User: The target is a DUF1232 domain-containing protein from Bacteroidales.

Target sequence: MDILSNVFGSPEQLWQYIKQYAVKAGRETTRTVLELYYVVKAPTTPVVDKVIIIGALAYQLLPKDLLSRNKFGILGLADNVATLAIAYNRVKHRVTPEIRTQVEDILNQWFTLIP

Starting nanobody, numbered sequentially like the target: QVQLQESGGGLVQAGGSLRLSCAASGSISRIFGMGWYRQAPGKLRELVAAIILSRIKIYADSVKGRFTISRDNAKNTVYLQMNSLKAEDTAVYYCNAVVPGRPDFTHYWGQGTQVTVSS

Predicted complex (target, then binder):
Amino acid sequence: MDILSNVFGSPEQLWQYIKQYAVKAGRETTRTVLELYYVVKAPTTPVVDKVIIIGALAYQLLPKDLLSRNKFGILGLADNVATLAIAYNRVKHRVTPEIRTQVEDILNQWFTLIP
Amino acid sequence: QVQLQESGGGLVQAGGSLRLSCAASGSISRIFGMGWYRQAPGKLRELVAAIILSRIKIYADSVKGRFTISRDNAKNTVYLQMNSLKAEDTAVYYCNAVVPGRPDFTHYWGQGTQVTVSS
């Protein structure tokens, strides 16, 4: 099952959303998002966890006018950053040394802008 | 606490349709997402469909194009419209709600409703 394609169109499209987001989000929030990206791609991650990760990523990355503003949807989440942190805490044990290294390399590339 | 009440299961011939309902009650303002999972005998529980933040819809590949998840926010109810049913759709269907908390998400489950598709 390719849950990422359901929400973001493809893993490649999600990557482009993350890259655009990183310009505004800062290094540590971007680290969390990138680590979640690799965890959700891992075949060993349970589907229940993938649904949670994708929801948290969508809340963080998608324009808010694409999300429901009714009482039920809006009242379900107070803070998209807090929700991202809770999702990360649930699955951080799935962040392997390989993922951490890959993410660090990307962060160094994206956040080395000062001449 | 969230309570979930499923309804709408039953016996149907292959190619037929059913509509499942799941009404949520209790502390529903904190629900992050709701969805449907199913479990056939001898198999693990698997995702069928989910709706997150009342808008983002996710489907298993096996049901995409045949099943539609929807939500009536006024009734706090999630529906699963199941069309073109196949024998392999036979399972107990469970409603799920996910609530963020500290330090983790809490899952609430309904008791399940049987869907049986006869060939």

All structures and binding outcomes here are predicted, not measured.

I'd welcome your opinion on whether S54G+R55K pushes predicted affinity up or down. In CDR2, S54 grazes target S68, F72 and G73, while R55 packs against target L66 and L67 and hydrogen-bonds to the L66 backbone.

Advisor: Up, in the prediction, so this variant becomes the template for further mutations. K55 keeps both leucine contacts without the hydrogen bond, and G54 only brushes S68. Binder A24 gains target F72, and binder F32 gains target I52 and A56. A more flexible CDR2 may seat better, though neither mutation is isolated.

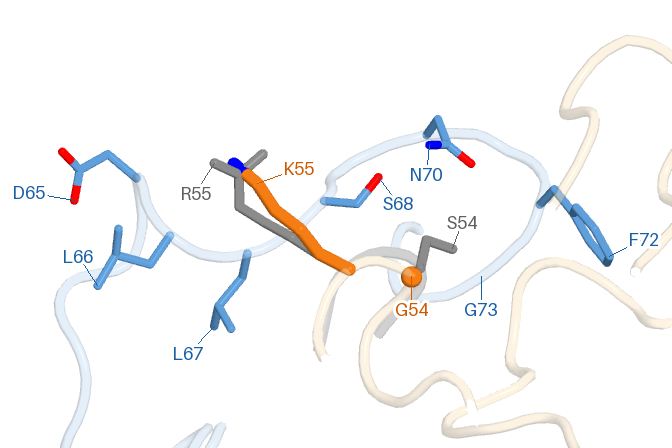
S54G+R55K near target L66, L67 and S68, with old side chains gray, new ones orange and target residues blue. Here and below, any dashes link polar atoms that lie close in one sampled model; some don't hold up in repeat predictions, and the text doesn't count them.

User: Does S29D+F105I strengthen predicted binding? S29 in CDR1 makes backbone hydrogen bonds with target L75 and G76. F105 in CDR3 packs against target I52, I86 and A87, and its backbone bonds to R90.

Advisor: No, predicted binding gets much weaker, and no reliable complex emerges. Isoleucine may underfill the ring's hydrophobic site, or aspartate's charge may disturb CDR1.

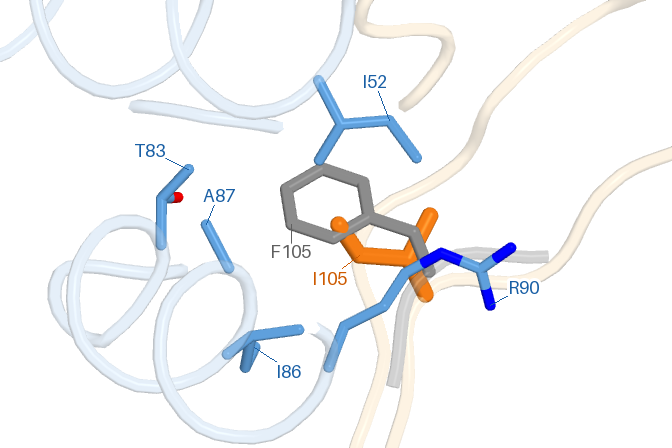
F105I beside target I52, I86, A87 and R90.

User: True or false: F32L+I58Q would boost predicted affinity. F32 in CDR1 lies against target I52, G55, A56, L77 and T83, and I58 in CDR2 against target I3.

Advisor: False; predicted affinity drops sharply, leaving the binder's placement uncertain. Leucine offers less surface than phenylalanine and glutamine makes a hydrophobic contact polar, so either could be responsible.

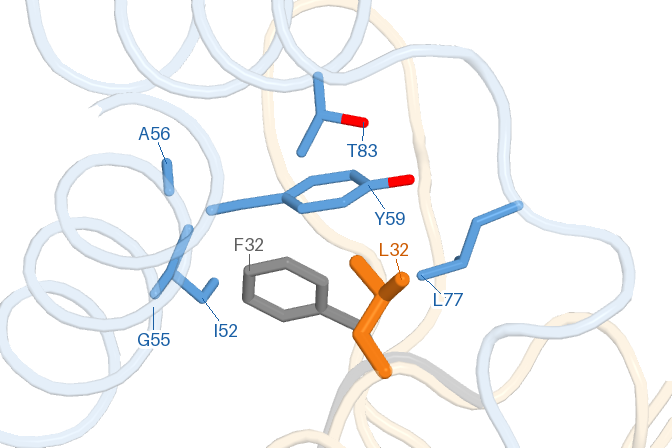
F32L, overlaid on the template's pose, near target I52, G55, A56 and T83.

User: Does I28L+D104E favour predicted binding or disfavour it? I28 in CDR1 rests on target F72, and D104 in CDR3 forms a salt bridge with target R90.

Advisor: It strongly disfavours it in the model. L28 only skims F72, and E104 grazes I86 and R90 without a salt bridge. Binder I31 picks up F72, but A24, S29 and F32 lose contacts. Both swaps preserve chemistry, which suggests that shape or reach matters at one or both positions.

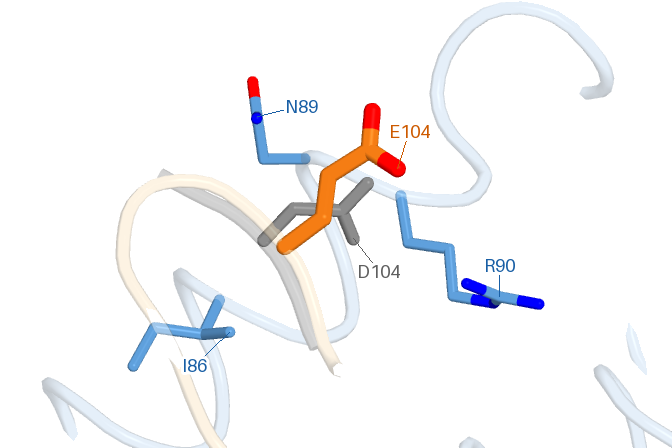
D104E beside target I86, N89 and R90.

User: Would V98W+F105L push predicted affinity up or down? Both are in CDR3 and touch target I52, with F105 also covering I86 and A87.

Advisor: Far down, with no convincing pose predicted. Tryptophan may be too bulky for valine's space, and leucine may be a poor substitute for a flat ring.

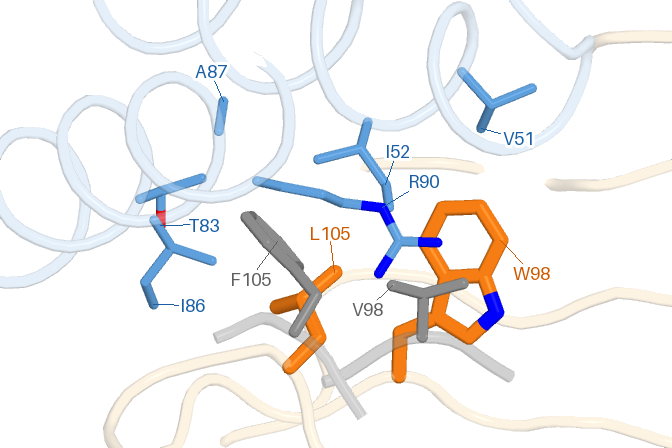
V98W+F105L near target V51, I52, I86 and A87.

User: Does R30K+I58A strengthen predicted binding? R30 in CDR1 leans on target G76, and I58 on target I3.

Advisor: No, predicted binding gets far weaker, and the binder shifts. K30 merely brushes target I74 and L75, although A58 still reaches I3. Target F72 trades binder A24 and I28 for K55, and binder S29 loses its bond to G76. Shortening either side chain could plausibly loosen the fit.

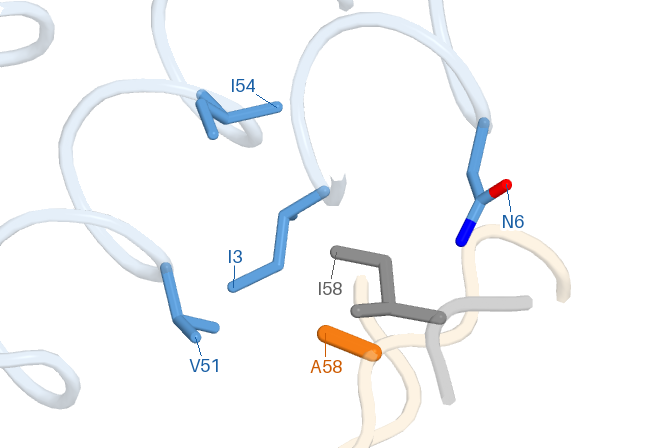
I58A near target I3, N6, V51 and I54.

User: True or false: K55I+I56F+K57S+G101F would boost predicted affinity. In CDR2, K55 contacts target L66 and L67, I56 contacts target V7, and the K57 backbone bonds to target N6. G101 in CDR3 grazes target I86.

Advisor: False; predicted affinity goes down. I55 contacts L67 and N70, and F56 contacts V7 and L62, but S57 loses the hydrogen bond and F101 finds no lasting partner. Binder A24 and I28 leave target F72, and F32 leaves L77. The added hydrophobic bulk may displace the loops, but no single cause stands out.

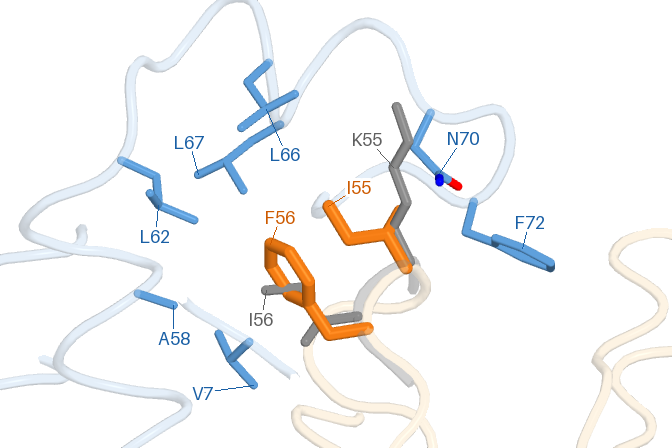
K55I+I56F near target V7, L62, L66, L67 and N70.

User: Does I31D+K55N+P103V+F105V favour predicted binding or disfavour it? I31 in CDR1 skims target F72, G73 and I74, and P103 in CDR3 skims target I86 and N89. K55 and F105 pack against target L66/L67 and I52/I86/A87, respectively.

Advisor: It heavily disfavours it, and the prediction yields no trustworthy pose. Shrinking F105 is one suspect, but aspartate near a hydrophobic loop and a shorter side chain at 55 could also hurt.

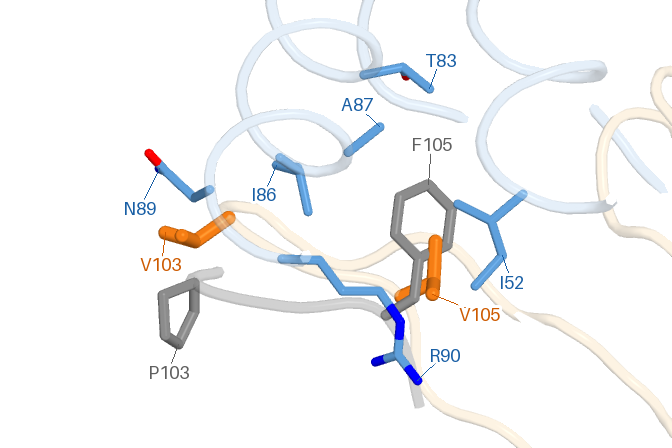
P103V+F105V, overlaid on the template's pose, near target I52, I86, A87 and N89.

User: What's your view on R102A: does predicted affinity go up or down? This CDR3 arginine has no consistent target contact.

Advisor: Neither direction, it seems, so the template stays. Alanine makes no consistent contact either, although binder F32 loses target A56. The arginine's charge and length appear dispensable in the prediction.

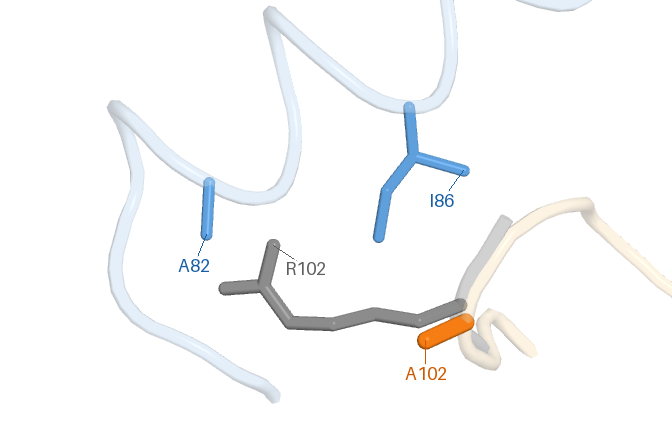
R102A near target A82 and I86.

User: Does I28V+F32Y+K55R+P100R strengthen predicted binding? I28 touches target F72, F32 covers the patch around target G55, K55 meets target L66 and L67, and P100 in CDR3 touches target L77.

Advisor: No, predicted binding gets much weaker, with no dependable pose. K55R only restores the starting residue. Likelier suspects are a hydroxyl at 32 or a large charged group at 100, both facing largely nonpolar surface, though I28V may contribute.

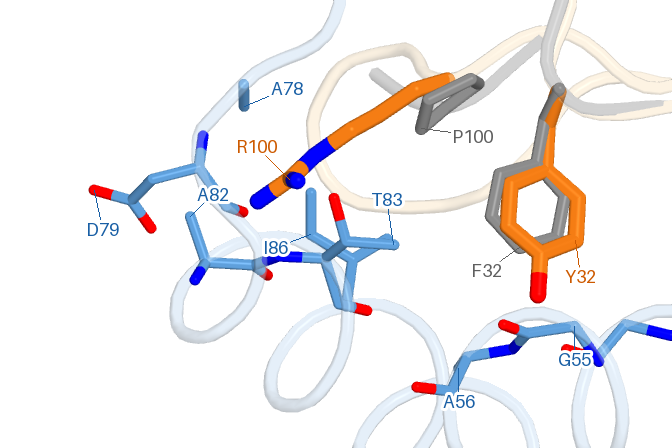
F32Y+P100R, overlaid on the template's pose, near target G55, A56, T83 and I86.

User: True or false: F32W alone would boost predicted affinity. F32 contacts target I52, G55, A56, L77 and T83.

Advisor: False; predicted affinity falls steeply. Tryptophan keeps those contacts except L77, while binder I28 loses target F72 and S29 loses its backbone bond to target G76. The larger ring probably nudges CDR1 out of place.

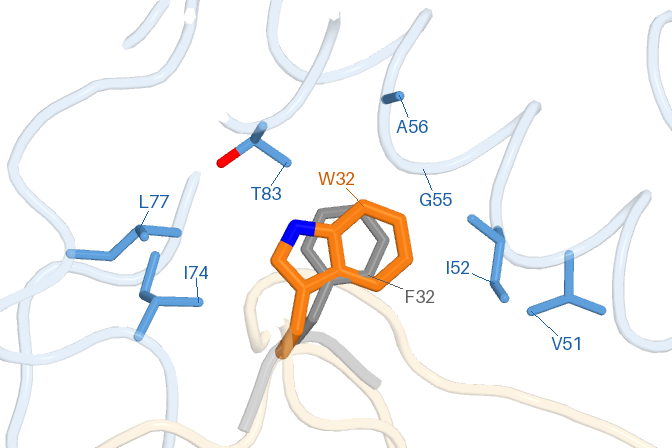
F32W among target I52, G55, A56, L77 and T83.

User: Does G101Y favour predicted binding or disfavour it? The glycine makes only glancing contact with target I86.

Advisor: Neither, it seems, and the template is unchanged. Tyrosine finds no steady partner in the model, while binder K55 gains target S68 and binder F32 loses target I52. Position 101 probably faces solvent, where a ring adds little.

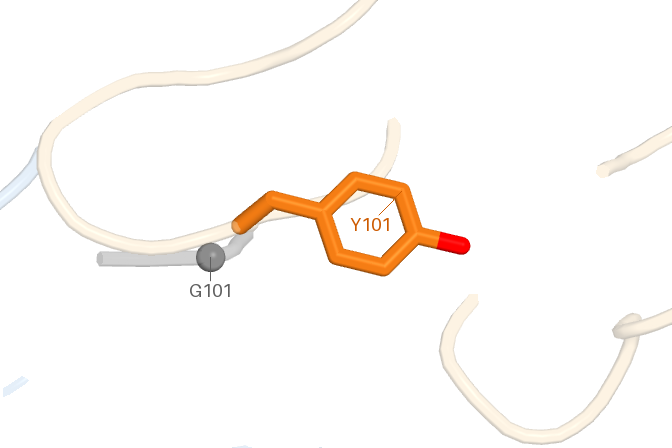
G101Y, with no target residue close enough to draw.

User: Would you expect F32T to push predicted affinity up or down? It replaces the ring lying across target I52, G55, A56, L77 and T83.

Advisor: Sharply down, and the prediction no longer places the binder with confidence. Small, polar threonine probably leaves the patch uncovered. Together with F32W, this suggests a site closely matched to phenylalanine's size.

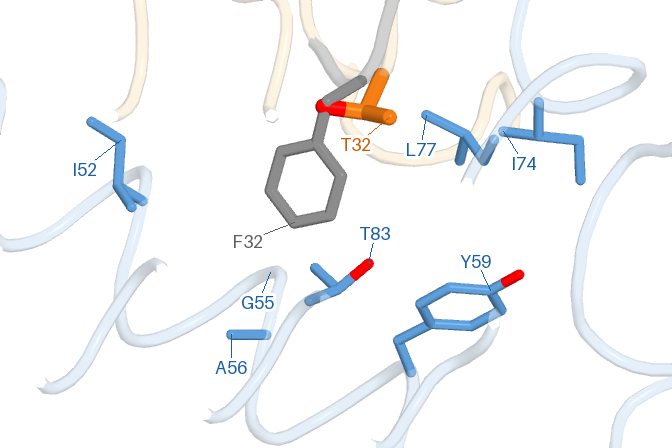
F32T, overlaid on the template's pose, near target I52, G55, A56, L77 and T83.

User: Does L53S strengthen predicted binding? L53 in CDR2 packs against target A58, Y59, L67 and I74, with a backbone hydrogen bond to target S68.

Advisor: No, predicted binding gets weaker. Of those partners, serine keeps only Y59. Binder F105 gains target T83, but A24 and I28 lose target F72, and S29 loses G76. Leucine likely fills a hydrophobic hollow that serine is too small and polar to occupy.

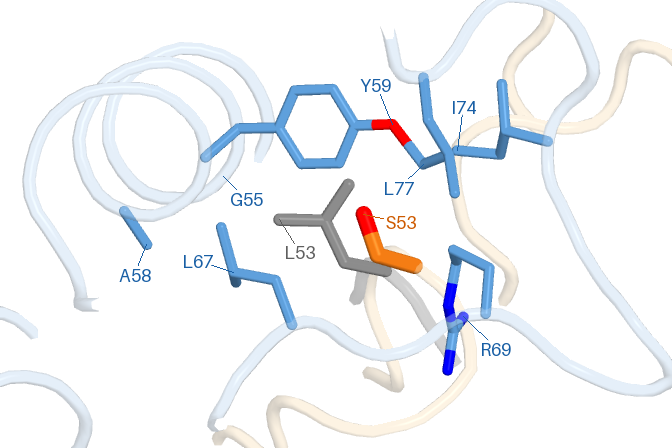
L53S beside target A58, Y59, L67 and I74.

User: True or false: F32Y+I58T+G101T+F105L would boost predicted affinity. F32 and F105 flank target I52, binder I58 touches target I3, and G101 grazes target I86.

Advisor: False; predicted affinity plunges, and no credible pose remains. Position 101 tolerates tyrosine, so the other three mutations seem likelier causes. Each alters a hydrophobic contact, but their effects cannot be separated.

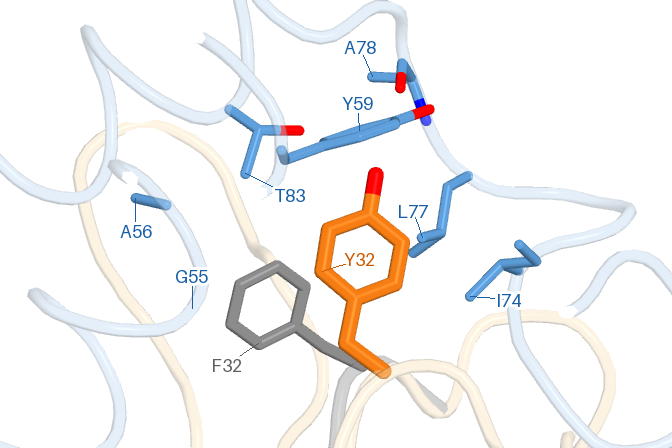
F32Y, overlaid on the template's pose, near target G55, A56, Y59 and T83.

User: Does P100Q favour predicted binding or disfavour it? The proline packs against target L77.

Advisor: It favours it in the model, and this variant becomes the template. Glutamine keeps L77, adds I86, and hydrogen-bonds to target T83 and the A78 backbone. Binder I52 also gains target I54. A long, neutral side chain can reach polar partners that proline cannot, which likely outweighs the contacts lost by binder A24, S29 and F32.

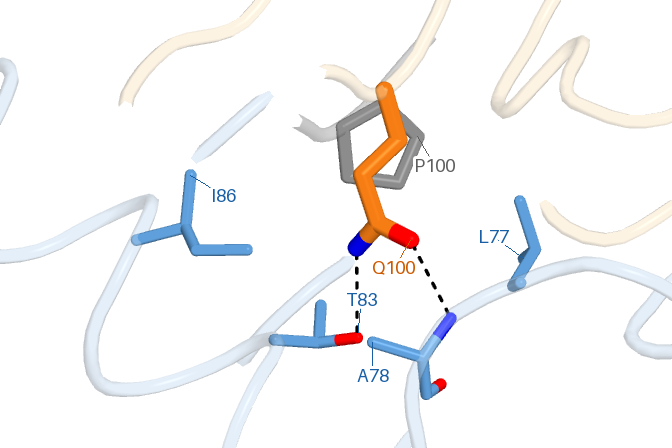
P100Q among target L77, A78, T83 and I86.

User: Does G54F+F105Y push predicted affinity up or down? G54 lightly touches target S68, F72 and G73, while F105 sits against target I52, I86 and A87.

Advisor: Far down, without a reliable predicted complex. A ring at 54 may crowd the target loop or restrict the CDR2 turn, and tyrosine may bury a hydroxyl with no partner.

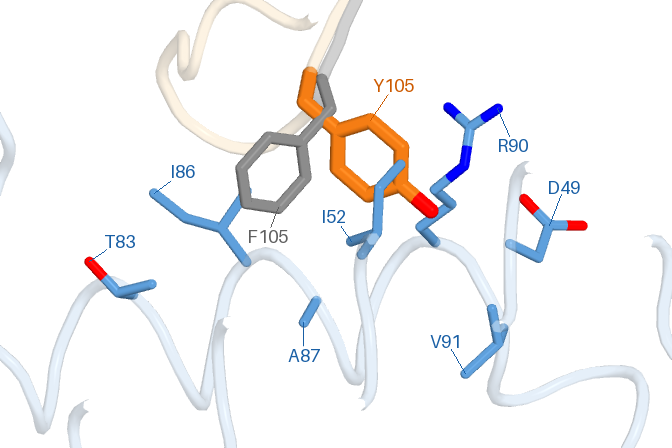
F105Y, overlaid on the template's pose, near target I52, I86, A87 and R90.

User: Does L53P+H107R strengthen predicted binding? L53 contacts target G55, A58, Y59, L67 and I74 and bonds to the S68 backbone. H107 in CDR3 rests on target V48 and I52.

Advisor: No, predicted binding gets far weaker, and the pose is unresolved. Proline lacks a backbone NH and could distort CDR2, while arginine brings charge to a hydrophobic surface. Either might explain it.

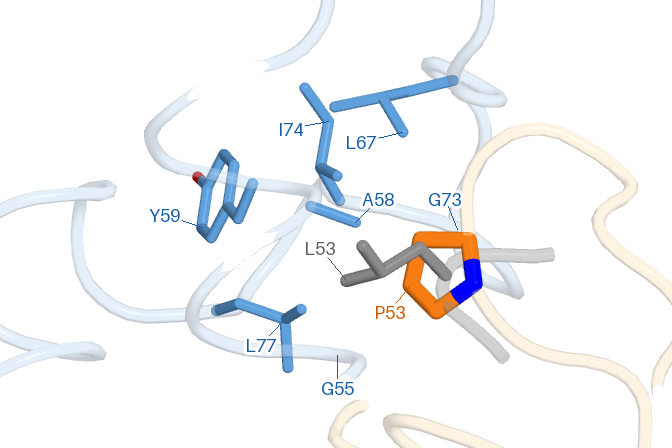
L53P, overlaid on the template's pose, near target A58, Y59, L67 and I74.

User: True or false: I56L+V98I+P103A+H107V would boost predicted affinity. I56 contacts target V7 and L67, V98 contacts target I52, P103 skims target I86 and N89, and H107 contacts target V48 and I52.

Advisor: True, predicted affinity goes up, making this the template. L56 trades V7 for L62 and keeps L67, while I98 spans target V48, V51 and I52. V107 keeps only V48, and A103 remains peripheral. Modest aliphatic changes probably refine the hydrophobic fit, though none can be credited alone.

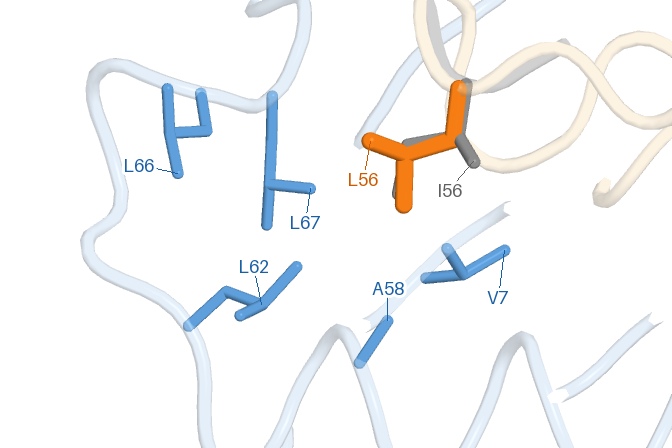
I56L near target V7, L62, L66 and L67.

User: Which design comes out best overall, and what does this target want?

Advisor: The best carries S54G+R55K+I56L+V98I+P100Q+P103A+H107V. It has a confidently modelled interface and is predicted to bind far better than the start.

Final sequence: QVQLQESGGGLVQAGGSLRLSCAASGSISRIFGMGWYRQAPGKLRELVAAIILGKLKIYADSVKGRFTISRDNAKNTVYLQMNSLKAEDTAVYYCNAIVQGRADFTVYWGQGTQVTVSS

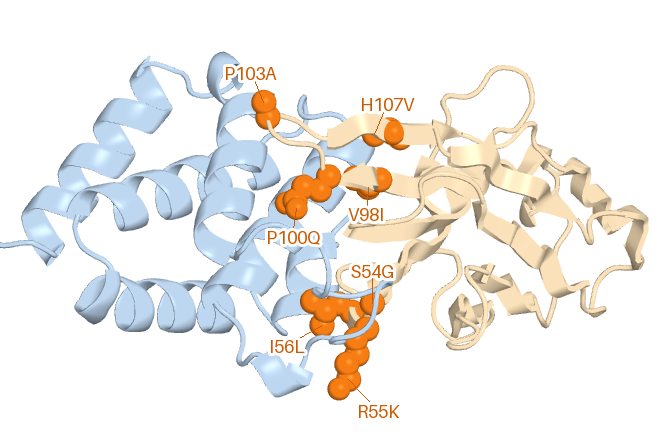
The final complex, with the target pale blue, the binder pale orange and side chains that differ from the start as orange spheres.

The predictions favour closely fitted hydrophobic side chains against the target's helices. Binder F32 covers target I52, G55 and T83, and binder L53 meets target A58, Y59 and L67. Single mutations support keeping both. Binder F105 covers target I52, I86 and A87; every variant replacing it fares far worse, though always alongside other mutations.

Around that core, the favoured design has medium aliphatic residues: L56 against target L62 and L67, I58 against I3 and V7, I98 against V48, V51 and I52, and V107 against V48. Binder G54 and K55 lie along the target loop from D65 to F72.

Polar groups appear to suit places where they reach a partner. Binder Q100, the only isolated improvement, hydrogen-bonds to target A78 and T83, and binder D104 pairs with target R90. Positions 101 and 102 seem to contribute little.

The predictions argue against enlarging or shrinking F32 and against a small polar residue at 53. Less certainly, they discourage replacing F105, lengthening D104, shrinking I58 or making it polar, and placing bulky rings at 54 or 98.